User: The target is HPr, a bacterial phosphocarrier protein: MSKAALSHKKAKIPVVEKELWVENRLGLHARPAAQITMLARRFEGELVLEKDGTRANAKDLLSLLALDCPQGTRLVLRSTGPQAQEAAAALFSLFASKFGEK

The starting binder is a nanobody: EVQLVESGGGLVQPGRSLTLSCAASGFTSDKDIMGWYRQAPGKQRELVAAIVAEYGSYIDSVRGRFTISRDNAKNSIYLQMNSLRPEDTALYYCARLYTDPDGDYEKTYWGQGTQVTVSS

Modelled complex:
């Protein structure tokens, strides 16, 4: 099976990629990880955060903590599914608000 | 002041099950992260399961065997441990991962621990 055949099938599924930055002082510690998890689980589809090639399911608290994201970390969100735009916008706003932290 | 009291540990044979319980005083929010850490002899304490709201999360070595749950009416969390293996032998601690409202600092509150020993 060729990569081209897989690409054609994936092109029909909504996909959103968005850069996110960890801007709060304590970084992606337990509280922001919990906020991300709770928010992500409100949406259908796949939500994956990637740091330098390491991927974490945004719906899984311990996977997020394992990314080890201090202040200043750049992440790429990949959001897939019927709610991809809505989910990406919600997560972007959460990061932009610094998870309600300094 | 938050106090955490674990119970339910014991000596069991491989393949058997145990349920650990953790009763919390002062626990008032399902937005707090509660979890179970374990410390095997000579090893660092490790977080093996955590819960926020109704969502549990697990390390790979226990996924599918352990289930964390919360009963808000009893102000308690539980760890159902199935298919126990000798490598699960450890002192198990209940923990609350607290962050102040402004995100200025973190603190972990610990219980006293309950011993789980899996041996033939």
């Amino acid at each position: 099976m060729s990569k081209a055949a897989l690409s054609h099938k994936k092109a029909k599924i909504p996909v959103v990629e968005k850069e996110l930055w960890v801007e709060n002082r304590l970084g992606l510690h337990a509280r922001p990880a919990a906020q991300i998890t709770m928010l992500a689980r409100r949406f259908e589809g796949e939500l994956v955060l990637e740091k330098d090639g390491t991927r974490a399911n945004a719906k899984d608290l311990l996977s997020l903590l394992a990314l080890d994201c201090p202040q200043g970390t750049r992440l790429v969100l990949r959001s897939t599914g019927p709610q991809a735009q809505e989910a990406a916008a919600a997560l972007f706003s959460l990061f932009a608000s610094k998870f309600g932290e300094k | 002041e938050v106090q955490l009291v674990e119970s339910g540990g014991g000596l069991v044979q491989p393949g058997r099950s145990l349920t650990l319980s953790c009763a919390a005083s002062g626990f008032t929010s399902d937005k707090d992260i509660m979890g179970w850490y374990r410390q095997a002899p000579g090893k660092q304490r490790e977080l093996v399961a955590a819960i926020v709201a109704e969502y549990g999360s697990y390390i790979d070595s226990v996924r599918g065997r352990f289930t964390i749950s919360r009963d808000n009416a009893k102000n308690s969390i539980y760890l159902q441990m199935n298919s126990l293996r000798p490598e699960d032998t450890a002192l198990y601690y209940c923990a609350r991962l607290y962050t102040d409202p402004d995100g200025d600092y973190e603190k972990t509150y610990w219980g006293q621990g309950t011993q789980v020993t899996v041996s033939s």

How does it sit on the target?

Expert: Every structure and binding effect here is computed, with no experiment behind it. Numbering is sequential along each chain, not by an antibody scheme.

The binder's Ile33, Val52, Tyr55 and Leu97 cover a target helix at Ala30, Ala34, Met38 and Arg41. Binder Leu47, Ser57 and Arg63 hold a second patch, target Asp60, Leu61 and Leu62. The CDR3 loop also reaches target Arg25, His29 and Arg31. Each candidate is compared with its parent, the best design so far.

User: Would swapping the binder's lysine 31 to arginine, serine 57 to glycine and tyrosine 105 to aspartate tighten or loosen the grip?

Expert: Loosen it, by prediction. Ser57 in CDR2 hydrogen-bonds to target Asp60 and the Leu62 backbone, and glycine, lacking a hydroxyl, loses both bonds. That is the likeliest cause, since the other two positions make little contact, but it isn't isolated.

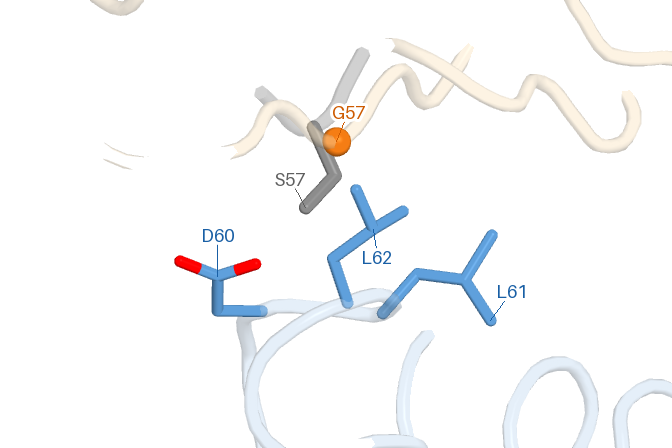
Serine 57 to glycine beside target Asp60, Leu61 and Leu62, with the old side chain gray, the new orange and the target's residues blue. Throughout, dashed lines are the polar contacts of just the one model drawn; a bond that most other predictions lack is treated as absent in the text.

User: Does aspartate 104 to glutamate sacrifice binding strength?

Expert: No, predicted strength improves, and this becomes the parent. The CDR3 aspartate has a backbone hydrogen bond with target Arg25, whereas glutamate forms salt bridges with target Arg25 and Lys102. Its extra carbon probably brings the charge within reach.

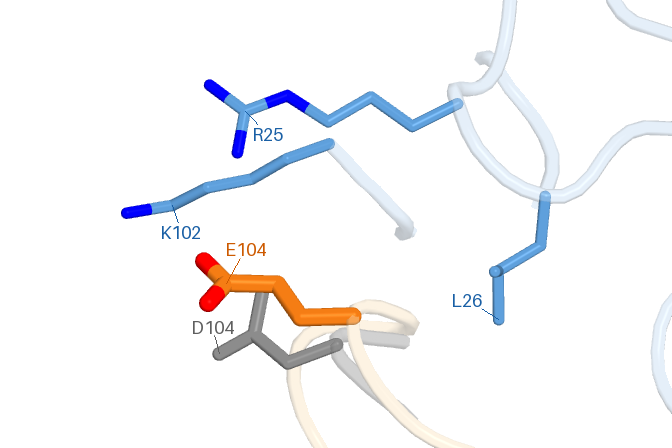
Aspartate 104 to glutamate, with target Arg25, Leu26 and Lys102.

User: Does proline 101 to glutamate hurt binding?

Expert: Yes, it is expected to. This CDR3 position loses its backbone hydrogen bond with target Arg31. Proline's rigid ring may help hold the loop in shape.

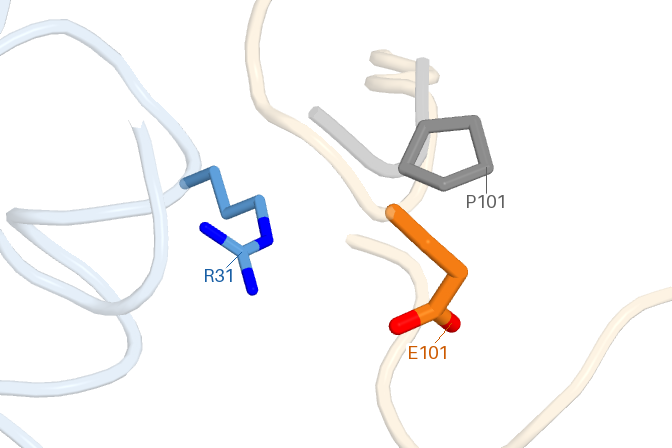
Proline 101 to glutamate, with target Arg31.

User: Would threonine 99 to isoleucine tighten or loosen the hold?

Expert: Loosen it, in the model. Thr99 in CDR3 rests against target His29 and Arg31. Isoleucine trades His29 for Ala30, and binder Glu106 also loses His29, suggesting that extra bulk disturbs this corner.

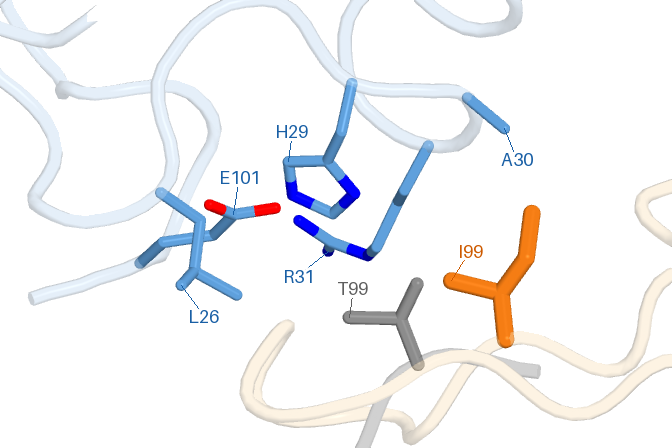
Threonine 99 to isoleucine, near target His29, Ala30 and Arg31.

User: Does isoleucine 33 to valine cost binding strength?

Expert: No, computed strength rises, and the swap is kept. The shorter CDR1 side chain retains target Ala30 and meets Leu61 instead of Ala34. Binder Ala50 gains target Leu62 and binder Tyr55 gains target Thr37, so the surfaces may settle closer, although binder Arg63 loses its salt bridge to target Asp60.

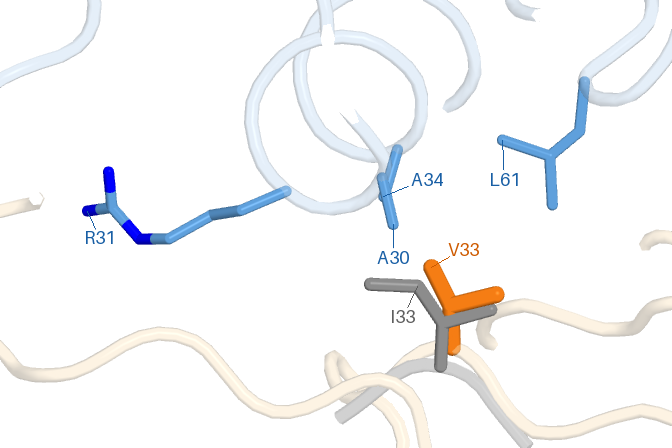
Isoleucine 33 to valine, among target Ala30, Ala34 and Leu61.

User: Do valine 52 to methionine, tyrosine 55 to glycine and glycine 103 to glutamate hurt binding?

Expert: Yes, predicted binding suffers badly, and no reliable complex emerges. In the parent, Val52 and Tyr55 of CDR2 cover target Ala34, Thr37, Met38 and Arg41. Lengthening one and stripping the other could spoil that fit, though the CDR3 swap may contribute.

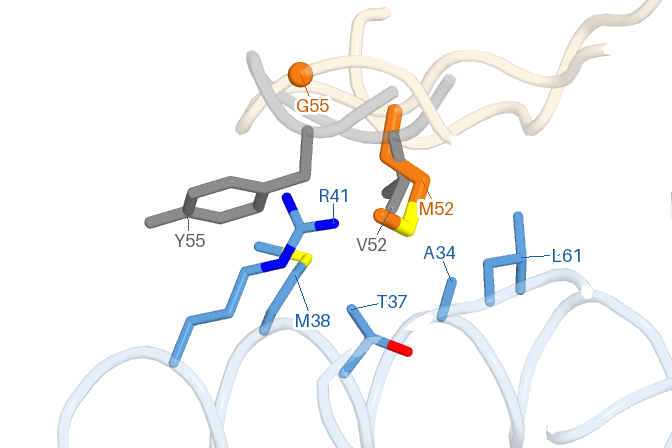
Valine 52 to methionine and tyrosine 55 to glycine, with target Ala34, Thr37, Met38 and Arg41.

User: Would threonine 28 to isoleucine, lysine 31 to glutamate and valine 33 to isoleucine tighten or loosen the grip?

Expert: Likely neither, the model says, so the parent stays. Within CDR1, position 28 has no lasting contact, position 31 lets go of target Met38, and Ile33 exchanges target Leu61 for Arg31 and Ala34. The contacts don't explain why restoring isoleucine has no clear cost here.

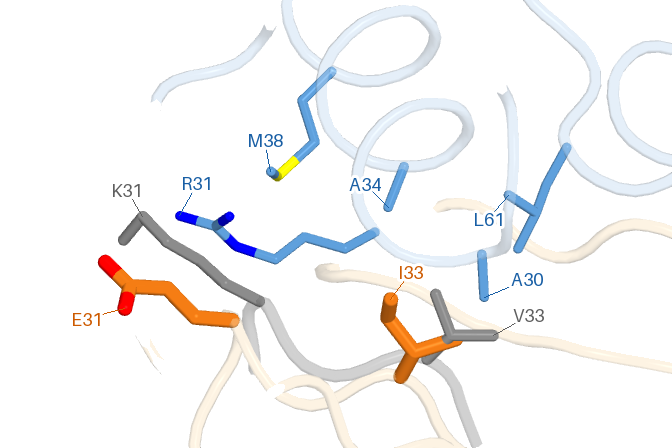
Valine 33 to isoleucine and lysine 31 to glutamate, near target Ala30, Ala34, Met38 and Leu61.

User: Do serine 29 to phenylalanine, proline 101 to valine and glutamate 106 to serine sacrifice strength?

Expert: No, predicted strength is preserved, and the parent stands. Binder position 29 stays off the target, and Val101 only grazes it, so proline isn't indispensable. Ser106 gives up target His29, perhaps offset by binder Arg63 regaining target Asp60.

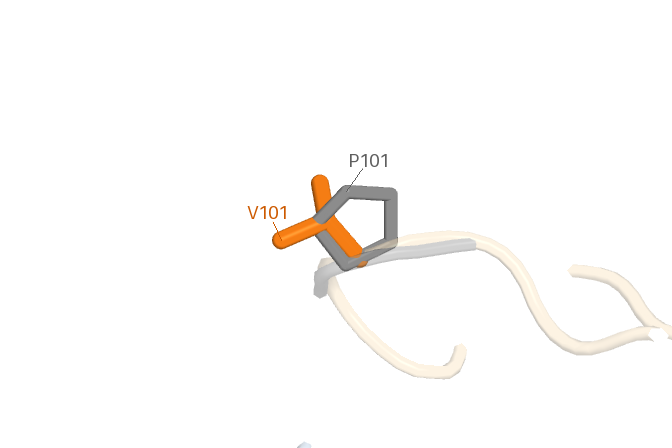
Proline 101 to valine, with no target residue near enough to draw.

User: Do threonine 99 to serine, aspartate 102 to tyrosine and tyrosine 105 to tryptophan hurt binding?

Expert: No, they are predicted to help, and all three CDR3 swaps carry forward. Ser99 eases away from target His29, whose hydrogen bond passes to binder Glu106. Tyr102 keeps a backbone-to-backbone bond with target Lys102, and position 105 still just brushes target Leu26. No single swap can take the credit.

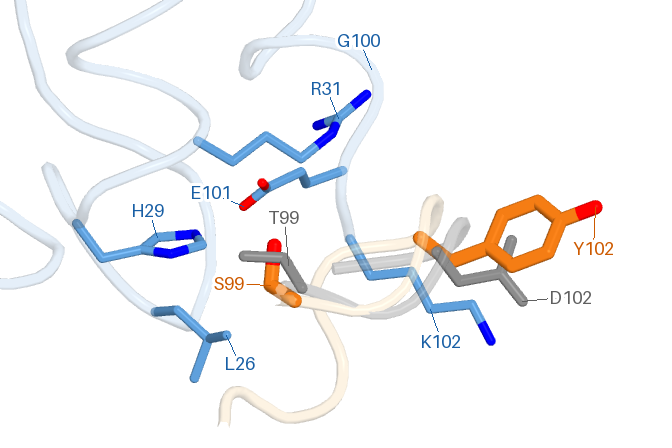
Threonine 99 to serine and aspartate 102 to tyrosine, with target His29, Arg31 and Lys102.

User: Would tyrosine 55 to aspartate, isoleucine 59 to valine and tyrosine 102 to phenylalanine tighten or loosen the hold?

Expert: Loosen it greatly, by prediction. Asp55 gains a salt bridge with target Arg41 but leaves Thr37, Val59 meets target Leu62, and Phe102 loses the bond to target Lys102. Three other binder residues also lose packing, which the new charge pair apparently cannot repay.

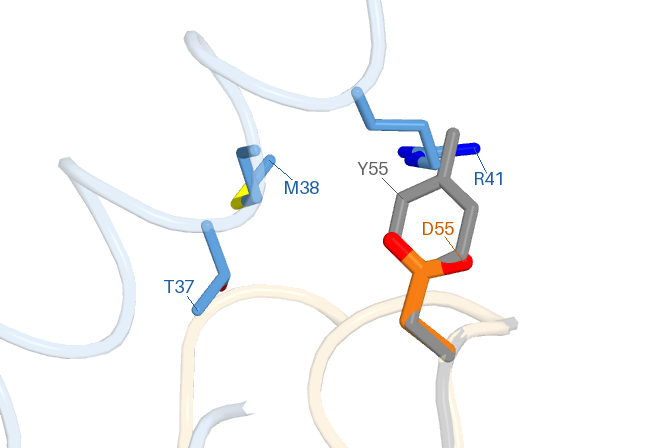
Tyrosine 55 to aspartate, with target Thr37, Met38 and Arg41.

User: Does valine 52 to serine sacrifice strength?

Expert: Yes, modelled strength drops. Valine nestles among target Ala34, Thr37, Met38 and Leu61, while serine hardly reaches them. A small polar group probably leaves this mostly nonpolar hollow underfilled.

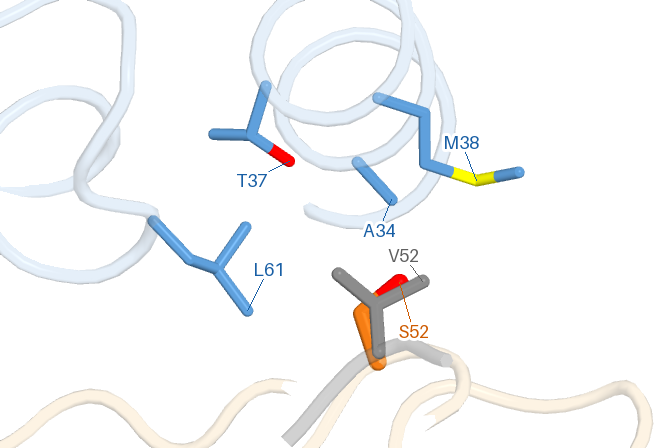
Valine 52 to serine, among target Ala34, Thr37, Met38 and Leu61.

User: Do valine 33 to phenylalanine, leucine 97 to tryptophan and glycine 103 to isoleucine hurt binding?

Expert: Yes, severely in the prediction, which cannot place the binder with confidence. The parent's Val33 and Leu97 both lie against target Ala30, where two large rings may not fit. Losing glycine's flexibility in CDR3 could also matter.

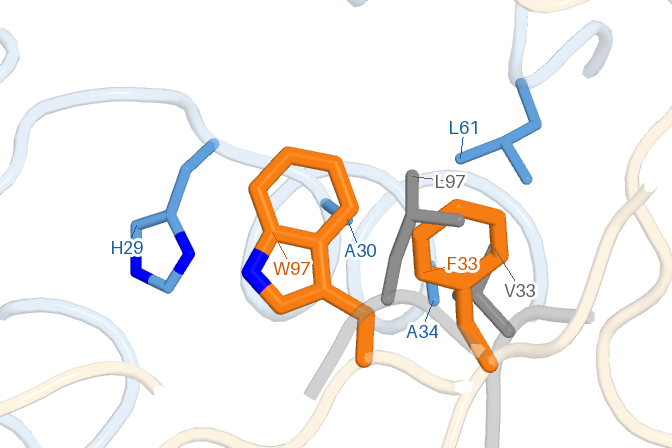
Valine 33 to phenylalanine and leucine 97 to tryptophan, around target His29, Ala30, Ala34 and Leu61.

User: Would glutamate 106 to methionine tighten or loosen the grip?

Expert: Probably neither, as modelled, so it isn't kept. Methionine still leans on target His29 without glutamate's hydrogen bond, suggesting that bond is dispensable.

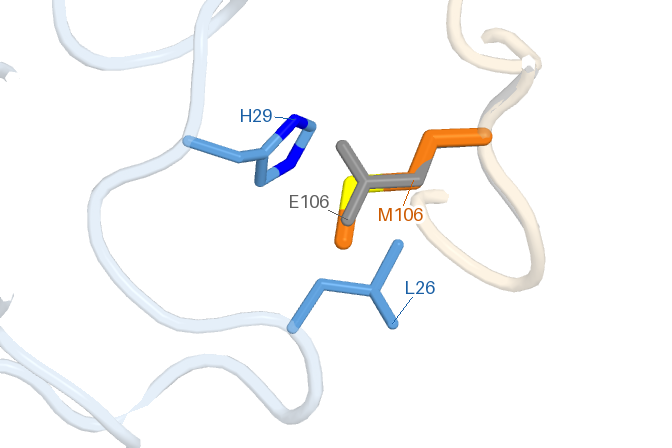
Glutamate 106 to methionine, with target Leu26 and His29.

User: Does valine 52 to leucine give up strength?

Expert: Yes, a large loss is predicted. Leucine keeps target Ala34 and Met38 but loses Thr37 and Leu61, and binder Lys31, Tyr55 and Tyr102 shed contacts too. Though still nonpolar, the longer side chain may wedge the surfaces apart.

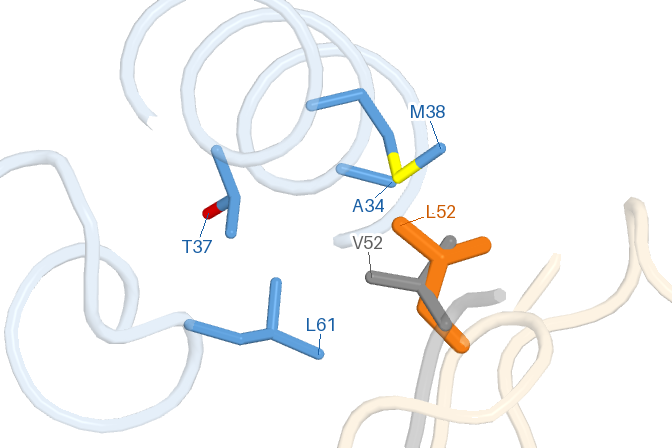
Valine 52 to leucine, among target Ala34, Thr37, Met38 and Leu61.

User: Does tyrosine 58 to lysine hurt binding?

Expert: Yes, computed binding is far worse, with no dependable bound arrangement. Tyr58 only skims target Asp60 and Leu62, so its contacts don't explain this. The ring may support CDR2 and the neighbouring Ser57.

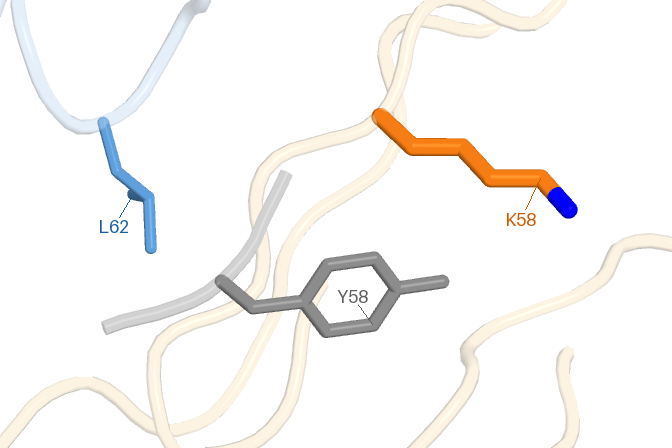
Tyrosine 58 to lysine, laid onto the parent's pose beside target Leu62.

User: Would tyrosine 55 to tryptophan tighten or loosen the hold?

Expert: Neither is expected, and tyrosine stays. Tryptophan keeps target Arg41 and trades Thr37 for Met38, so either aromatic ring seems able to cover this part of the helix.

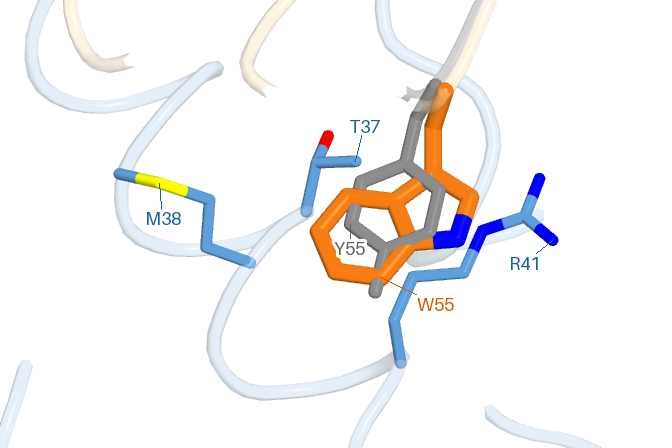
Tyrosine 55 to tryptophan, with target Thr37, Met38 and Arg41.

User: Do lysine 31 to serine, valine 52 to leucine and tryptophan 105 to tyrosine sacrifice strength?

Expert: Yes, predicted strength falls steeply. Ser31 loses target Met38, Leu52 loses target Leu61, and position 105 remains peripheral. Leucine alone has a similarly large effect, making it the likely cause.

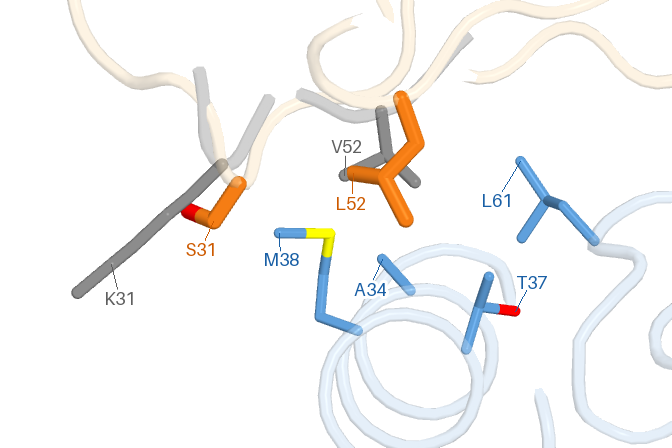
Valine 52 to leucine and lysine 31 to serine, with target Ala34, Thr37, Met38 and Leu61.

User: Do serine 57 to arginine, tyrosine 58 to tryptophan and serine 99 to tyrosine hurt binding?

Expert: Yes, heavily according to the model, which finds no convincing complex. All three add bulk. Arginine replaces the small hydrogen-bonding partner of target Asp60, and Tyr99 may crowd target His29 and Arg31, but their effects can't be separated.

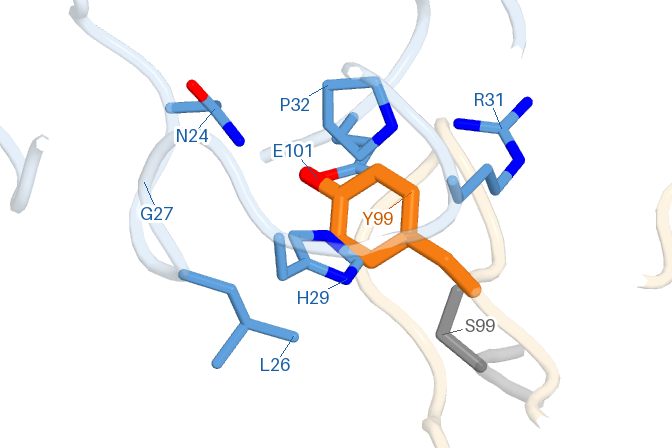
Serine 99 to tyrosine, laid onto the parent's pose near target Leu26, His29 and Arg31.

User: Which design comes out best?

Expert: The one carrying Val33, Ser99, Tyr102, Glu104 and Trp105: EVQLVESGGGLVQPGRSLTLSCAASGFTSDKDVMGWYRQAPGKQRELVAAIVAEYGSYIDSVRGRFTISRDNAKNSIYLQMNSLRPEDTALYYCARLYSDPYGEWEKTYWGQGTQVTVSS

It is predicted to bind far better than the start, with a confidently modelled interface.

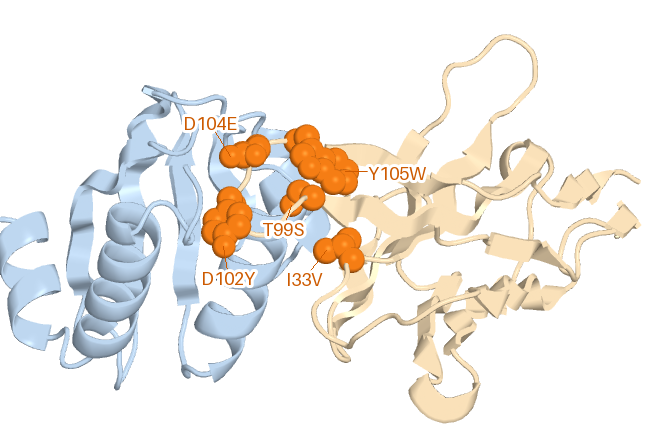
The whole complex, target pale blue and binder pale orange, with side chains that differ from the start as orange spheres.

User: What does this target want from a binder?

Expert: The predictions favor compact nonpolar side chains against target Ala30, Ala34, Met38 and Leu61. That means binder Val33, Leu97 and especially Val52, where both serine and leucine fare worse, with an aromatic ring alongside at 55.

At target Asp60 and Leu62, they favor a small hydrogen-bonding residue, binder Ser57, backed by Tyr58. The binder's Leu47 and Ala50 add nonpolar contact, and its Arg63 adds a salt bridge. In CDR3, they favor a small residue at 99, a glutamate at 104 that can reach target Lys102, and a backbone bond from binder position 102 to that same lysine. Binder position 106 is more forgiving.

They disfavor lysine at 58, isoleucine at 99 and glutamate at 101. Aspartate at 55, glycine or arginine at 57, and large rings at 33, 97 or 99 also look best avoided, though that evidence comes only from combined swaps.